# Mutating a minibinder against a Weeksella transcription elongation factor

The target, a Weeksella transcription elongation factor or one domain of it: MEICKDTIIEELQNILLNKLNHYDKLIADLRASNTDTKSSMGDKYETFREMLNQEINHLLHQKKMILAQQQVVENLTNDPHSIVDFGSFVVTDFGNFYISTSLGEVNFNGIKFITISQQTPLANALIGLKENQTFEVNQKKYTIQAIY

The starting minibinder: PSEEAKRILKRAEERPPGDPLTEEELEKIADALIQGPLAEELIFVGKVLTDEEKERFMETFERRYPEYMKSLQ

Backbone model:
Amino acid sequence: MEICKDTIIEELQNILLNKLNHYDKLIADLRASNTDTKSSMGDKYETFREMLNQEINHLLHQKKMILAQQQVVENLTNDPHSIVDFGSFVVTDFGNFYISTSLGEVNFNGIKFITISQQTPLANALIGLKENQTFEVNQKKYTIQAIY
Amino acid sequence: PSEEAKRILKRAEERPPGDPLTEEELEKIADALIQGPLAEELIFVGKVLTDEEKERFMETFERRYPEYMKSLQ
């Protein structure tokens, strides 16, 4: 297995940028729907406007979280790792993990891996370990096969 | 948005005058709104329902999801 962390980092940047563009479009579309509403409509129409505003606020909050993830990805480097740490790509008999930011499962260039943040219980169990050391998930032991 | 919501909203968009959405159809839209991506469903509802249908929809939605409406307050 050949791991190029630079191309993986670029893929995470693209995923996050696409998410931000999507949130920006949803927010813009919700705001446009809100401005076309007649003020003379009944109380039920004002409740619909409240639902629109609540969702806009929710999306703005989610957007803040995505922006924070972008900052995390900006701190990733292609430096090789021999001890699991932030920015390690970890190959195990339980799966492949990239300790970066939580974006779920990524399938890129034929390589399938789970992105996890360093604050997750799994990342905490992995950080500090070396190749051939074991870790536990749900009371079962697994082995680190490679670190990049 | 959900495929079921898309089908109902497509009927809403294409329907002739005098063929309003049924109460059952409004209930299915309300269910899809709660179950699916809220932003996209709200955008579709705002785009395709008439002002009268939006009022009926909100009456249906409040009746069907009173705890959700309570949480907005």

The site is mostly helical. Target L26, L30, F48, M51 and L52 form a hydrophobic surface, with charged target residues such as K44 and E55 nearby. The binder meets it chiefly through helices 3 and 4.

All structures and effects on binding described here are computed, not measured. Each design is built from and compared with the reference, the best design so far. Mutations are always in the binder, and target residues are labelled as such.

## M58Y

M58, in helix 4, lies against target K44, T47, F48 and M51. What happens when it becomes tyrosine?

The design is a poorer predicted binder and is set aside. It has no reliable bound model, but a rigid ring probably cannot follow this surface as flexible methionine does.

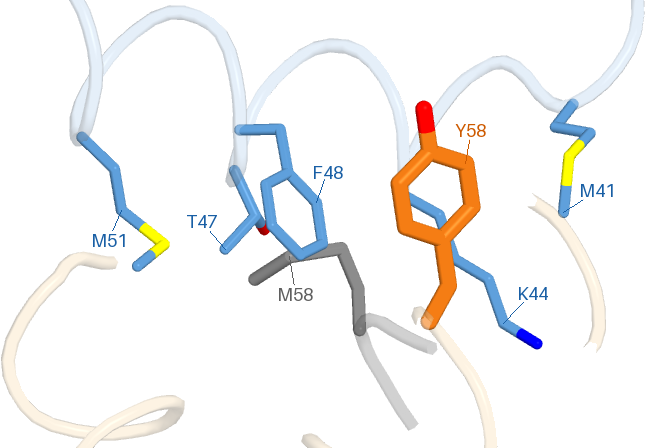
M58Y is shown with the old side chain in gray, the new one in orange, and target M41, K44, T47, F48 and M51 in blue. Here and below, any dashes link polar atoms that lie close in one sampled model; some don't hold up in repeat predictions, and the text doesn't count them.

## L42F

L42, in helix 3, sits among target L30, F48, M51, L52 and E55. How does phenylalanine fare there?

The mutation is predicted to be deleterious, so leucine stays. The binder's placement becomes uncertain, perhaps because the ring, though hydrophobic, is too bulky for this space.

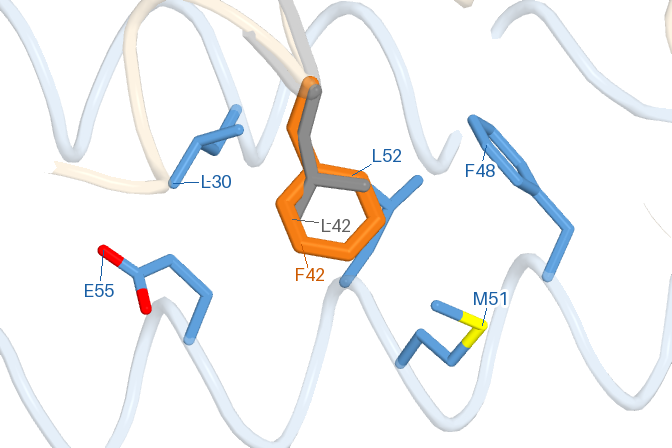
L42F appears with target L30, F48, M51, L52 and E55.

## L38F/A39F

In helix 3, L38 touches target E55, while A39 touches target L26 and E55 and hydrogen-bonds to the latter through its backbone. What do two phenylalanines do?

They give a far poorer predicted binder, which is dropped. No dependable complex emerges. Crowding is plausible, especially where alanine was, but this design cannot separate the mutations.

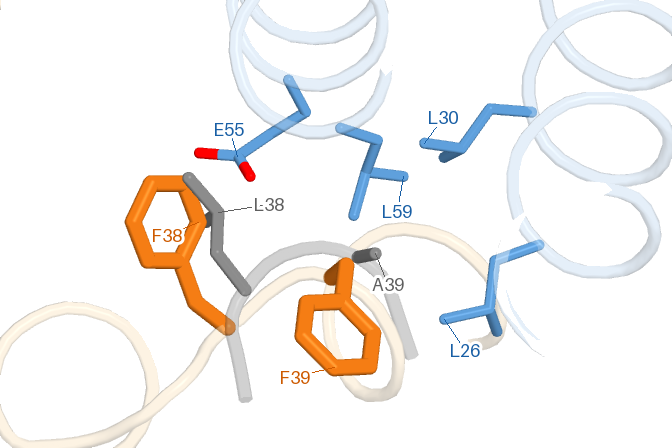
L38F/A39F is drawn with target L26, L30, E55 and L59.

## I43F

I43, in helix 3, rests against target L26, D29 and L30. What follows from making it aromatic?

A damaging effect is predicted, and the reference stands. The new contacts cannot be assigned with confidence; a flat ring may fit this target helix less well than branched isoleucine.

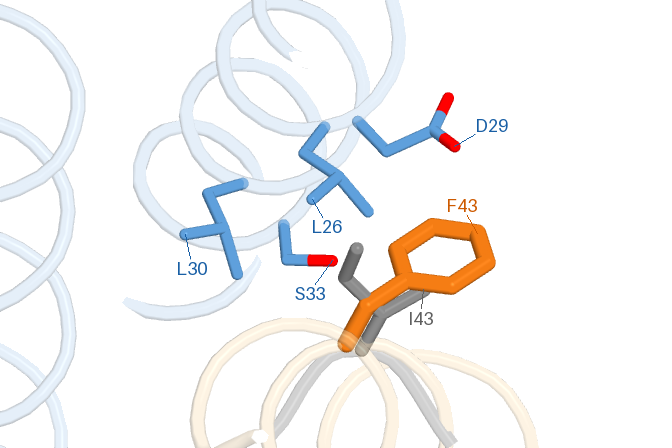
I43F is shown beside target L26, D29, L30 and S33.

## Q35E

Q35, in helix 2, makes no lasting contact with the target. Does a negative charge here matter?

Q35E is predicted to be beneficial, and this design becomes the reference. E35 also stays clear of the target, and the backbone hydrogen bond from A39 to target E55 disappears. The contacts do not explain the gain.

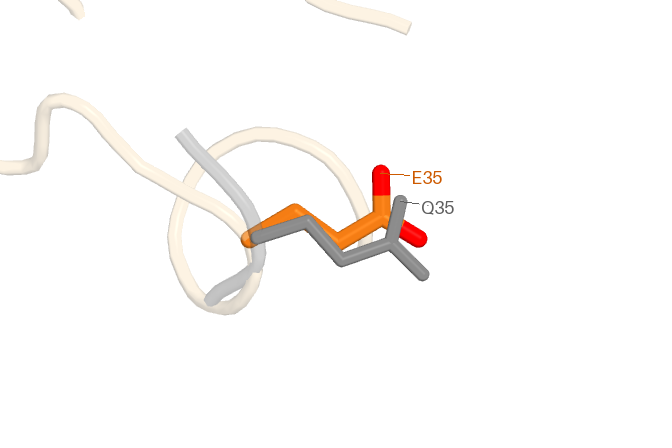
Q35E is shown with no target residue close enough to draw.

## I43V/E55Q

I43 meets target L26, D29 and L30, and the binder's E55, in helix 4, touches target K44. What if the first shrinks and the second loses its charge?

The pair is predicted to be strongly deleterious and is discarded. There is no trustworthy bound structure. Lost hydrophobic contact, lost attraction to the lysine, or both could be responsible.

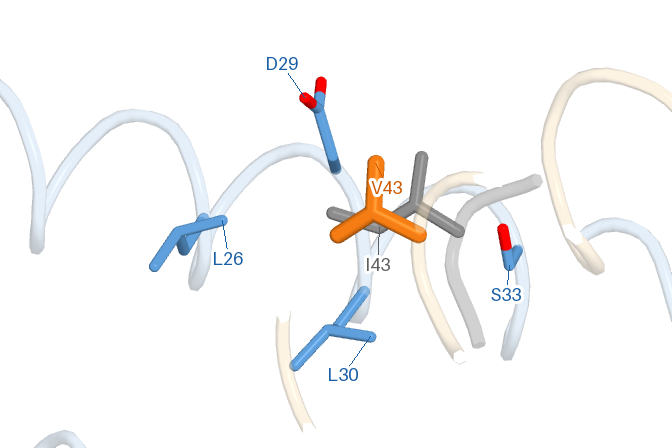
I43V appears with target L26, D29, L30 and S33.

## G46Y

G46, in helix 3, only grazes target S33 and F48. What comes of giving it a large side chain?

The result is a far poorer predicted binder, so glycine remains. The binder finds no well-defined position. Glycine may allow the helices to approach more closely than tyrosine can.

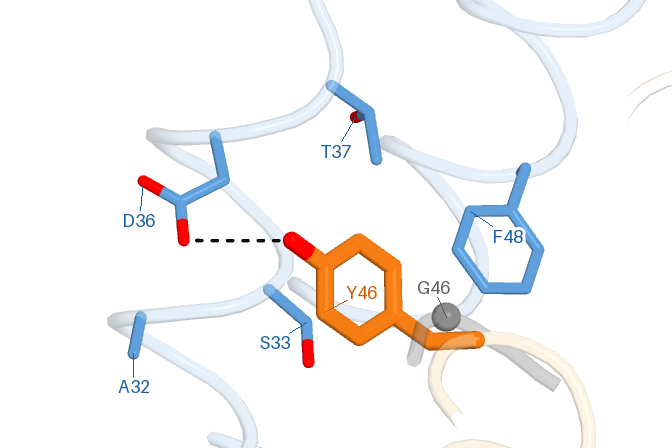
G46Y is drawn with target A32, S33, D36, T37 and F48.

## P16K

P16 lies in a loop with no regular target contact. How does lysine change things?

It is predicted to be neutral and is not kept. K16 does not engage the target either, which probably explains this. Elsewhere, A39 regains its hydrogen bond to target E55, and binder E55 leaves target K44.

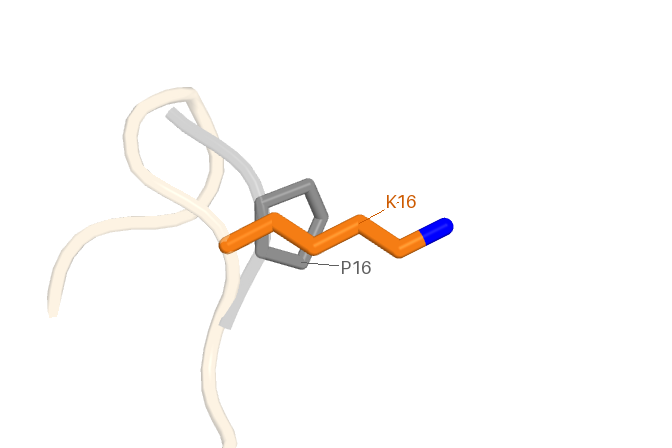
P16K is shown with the old binder laid onto the new pose and no target residue near enough to draw.

## F44W/D51P

F44, in helix 3, has no persistent partner on the target, while D51, in helix 4, touches target M41. What is the effect of tryptophan and proline?

Together they are predicted to be tolerated without gain, leaving the reference unchanged. W44 stays out of the interface and P51 still touches target M41, so the target presumably meets much the same surface.

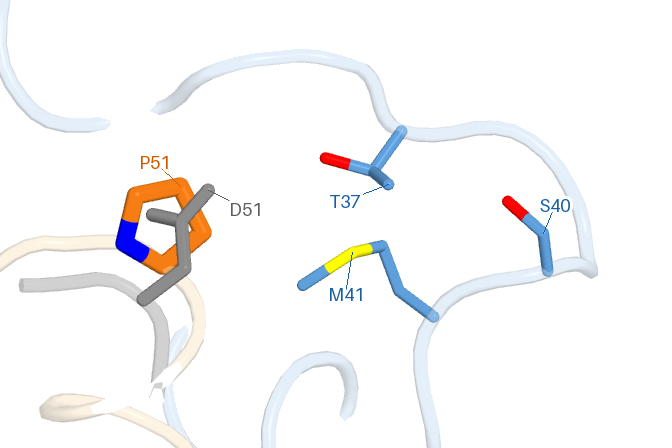
D51P appears with target T37, S40 and M41.

## D51P

What if D51, beside target M41, becomes proline while F44 is left alone?

This too is predicted to be neutral and is not adopted. P51 preserves the contact with target M41, suggesting that aspartate's charge is dispensable.

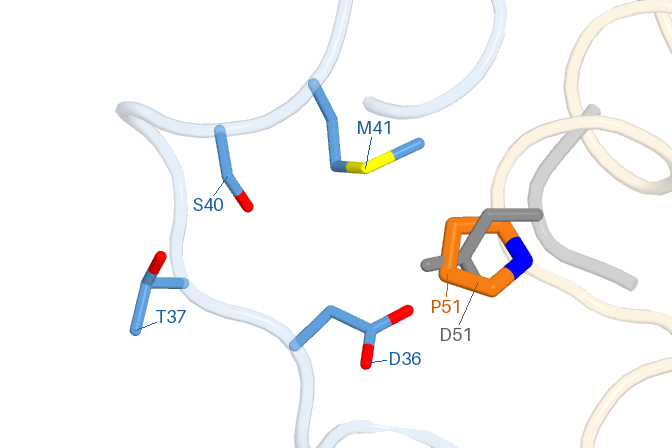
D51P is drawn with target D36, T37, S40 and M41.

## I43S/E55F

I43 covers target L26, D29 and L30, and binder E55 adjoins target K44. How do serine and phenylalanine compare?

They are predicted to be severely damaging, and neither is retained. The complex cannot be modelled reliably. Serine may leave the target leucines uncovered, and phenylalanine offers the lysine no opposite charge; either could account for the loss.

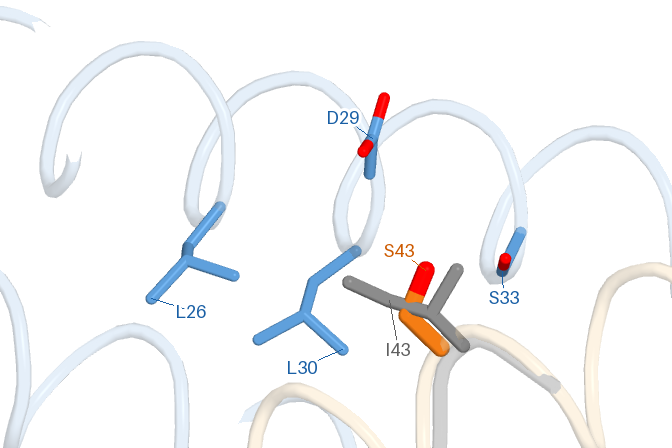
I43S is shown beside target L26, D29, L30 and S33.

## L38F

L38 contacts target E55 from helix 3. What does phenylalanine do when A39 is unchanged?

It makes a better predicted binder and a new reference, Q35E/L38F. F38 reaches target M51 as well as E55, and a ring against methionine is a plausible source of the gain. Elsewhere, A39 meets target L59, E40 hydrogen-bonds to target H22, and Y68 touches target M51. A39F now looks the likelier culprit in L38F/A39F, although that design also lacks Q35E.

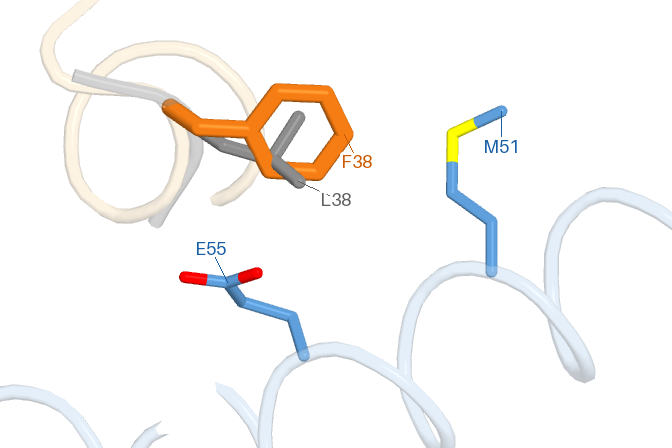
L38F appears with target M51 and E55.

## D51Y

In this reference, D51 touches target M41 and Y45. Does tyrosine make a difference?

The prediction is neutral, and the mutation is left behind. Y51 lies against target Y45 and hydrogen-bonds to the backbone of target G42, while Y68 hydrogen-bonds to target Q54. However, A39 parts from target L59 and binder E55 loses its packing against target G42, so gains and losses may cancel.

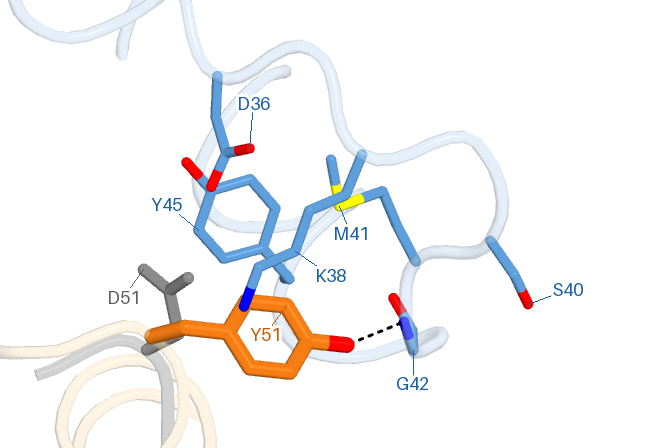
D51Y is drawn with target D36, K38, S40, M41, G42 and Y45.

## L42R/M58Y

L42 nestles among target L30, F48, M51, L52 and E55, and M58 spans target K44, T47, F48 and M51. What do arginine and tyrosine bring?

The design is a far poorer predicted binder and goes no further. Its bound arrangement is unresolved. Burying a charge among hydrophobic residues is probably costly, but M58Y is already predicted to be deleterious alone, so the blame may be shared.

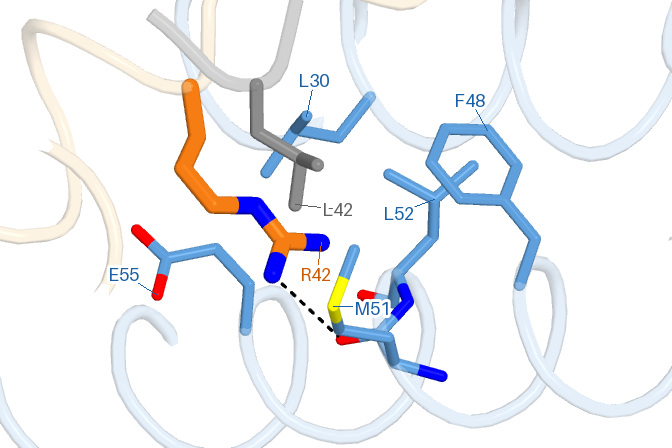
L42R is shown with target L30, F48, M51, L52 and E55.

## A39E/K54N

A39 now touches target E55 and L59, while K54, in helix 4, runs along target Y45 and F48. How do glutamate and asparagine perform?

A strongly deleterious effect is predicted, and the reference holds. No credible pose shows why. E39 might crowd or repel target E55, and the shorter N54 might lose contact with the target's aromatic rings.

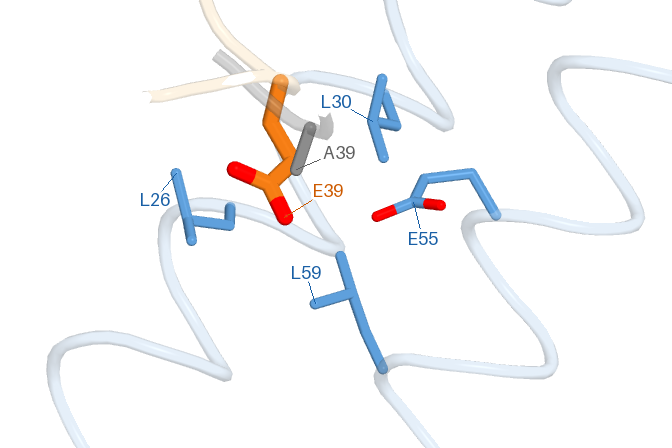
A39E appears with target L26, L30, E55 and L59.

## D51P on the Q35E/L38F reference

With F38 present, D51 contacts target M41 and Y45. How does proline behave in this setting?

It is again predicted to be neutral and is not carried forward. P51 only brushes target Y45, A39 loses target L59, and E40 loses its hydrogen bond to target H22. These contacts apparently contribute little.

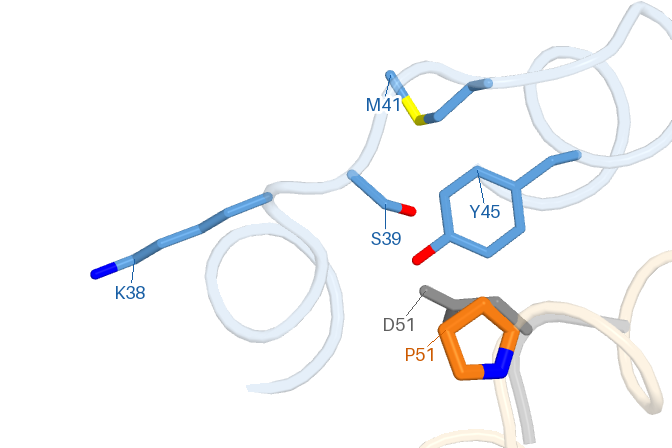
D51P is drawn with target K38, S39, M41 and Y45.

## L72D

L72, in helix 5, leans on target E50, M51 and Q54. What happens with aspartate?

The mutation is predicted to be tolerated, with no advantage, so leucine stays. D72 has no lasting target contact, A39 loses target L59, and E40 loses target H22 and L26. Position 72, near the chain's end, is probably peripheral.

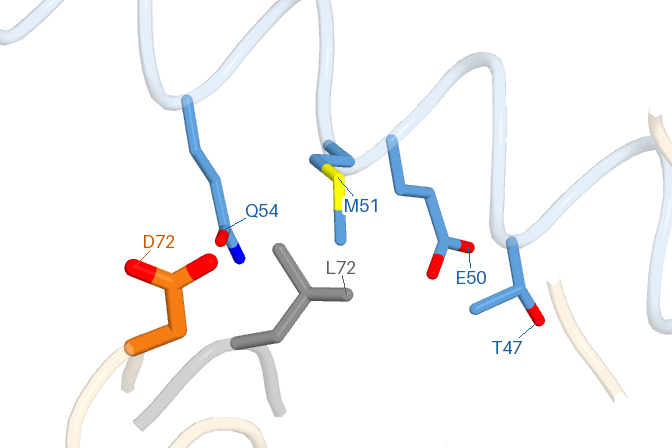
L72D is shown beside target T47, E50, M51 and Q54.

## E41Q/D51P

E41, in helix 3, does not consistently reach the target, and D51 touches target M41 and Y45. What results from removing both charges?

The pair is predicted to be advantageous and joins the reference. Q41 remains off the interface, while P51 meets target S40 and forms a backbone hydrogen bond to target Y45. A39 loses target L59, K54 loses target F48, and binder E55 loses a hydrogen bond to the backbone of target G42. Since D51P alone is neutral on the same reference, the gain appears to need E41Q, by itself or with the proline. The contacts do not reveal how Q41 helps.

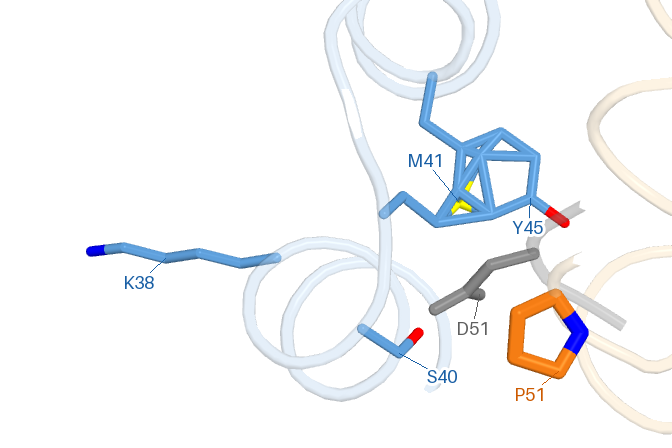
D51P appears with target K38, S40, M41 and Y45.

## Q35E/L38F/E41Q/D51P

The best design overall is a far better predicted binder than the start and has a confidently modelled interface.

Its sequence: PSEEAKRILKRAEERPPGDPLTEEELEKIADALIEGPFAEQLIFVGKVLTPEEKERFMETFERRYPEYMKSLQ

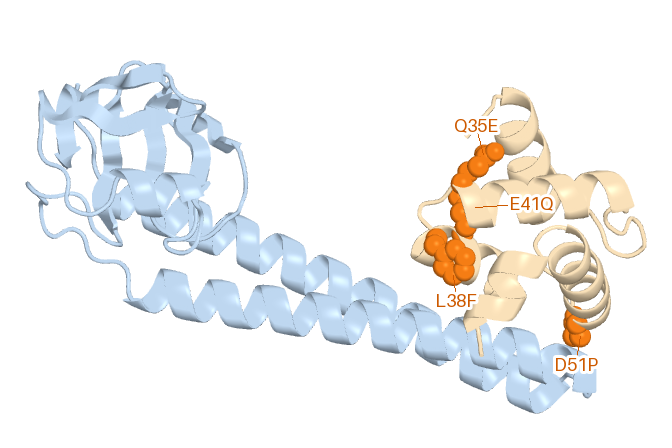
The final complex shows the target in pale blue, the binder in pale orange and the side chains that differ from the start as orange spheres.

## What this target wants

The predictions favor a closely fitted hydrophobic core: leucine at binder position 42 against target L30, F48, M51 and L52, isoleucine at 43 against target L26 and L30, and methionine at 58 against target T47, F48 and M51. They disfavor the aromatic replacements tried at these positions and at G46, but favor phenylalanine at 38.

Around that core, the modelled interface has a small A39, K54 beside target Y45, and acidic binder residues E55, E59 and E62 around target K44. Keeping them is prudent, though positions 39, 54 and 55 are changed only in pairs, and 59 and 62 are untested. Positions 51 and 72 appear permissive. Finally, the predictions favor E35, and Q41 together with P51, so positions without direct target contact deserve attention too.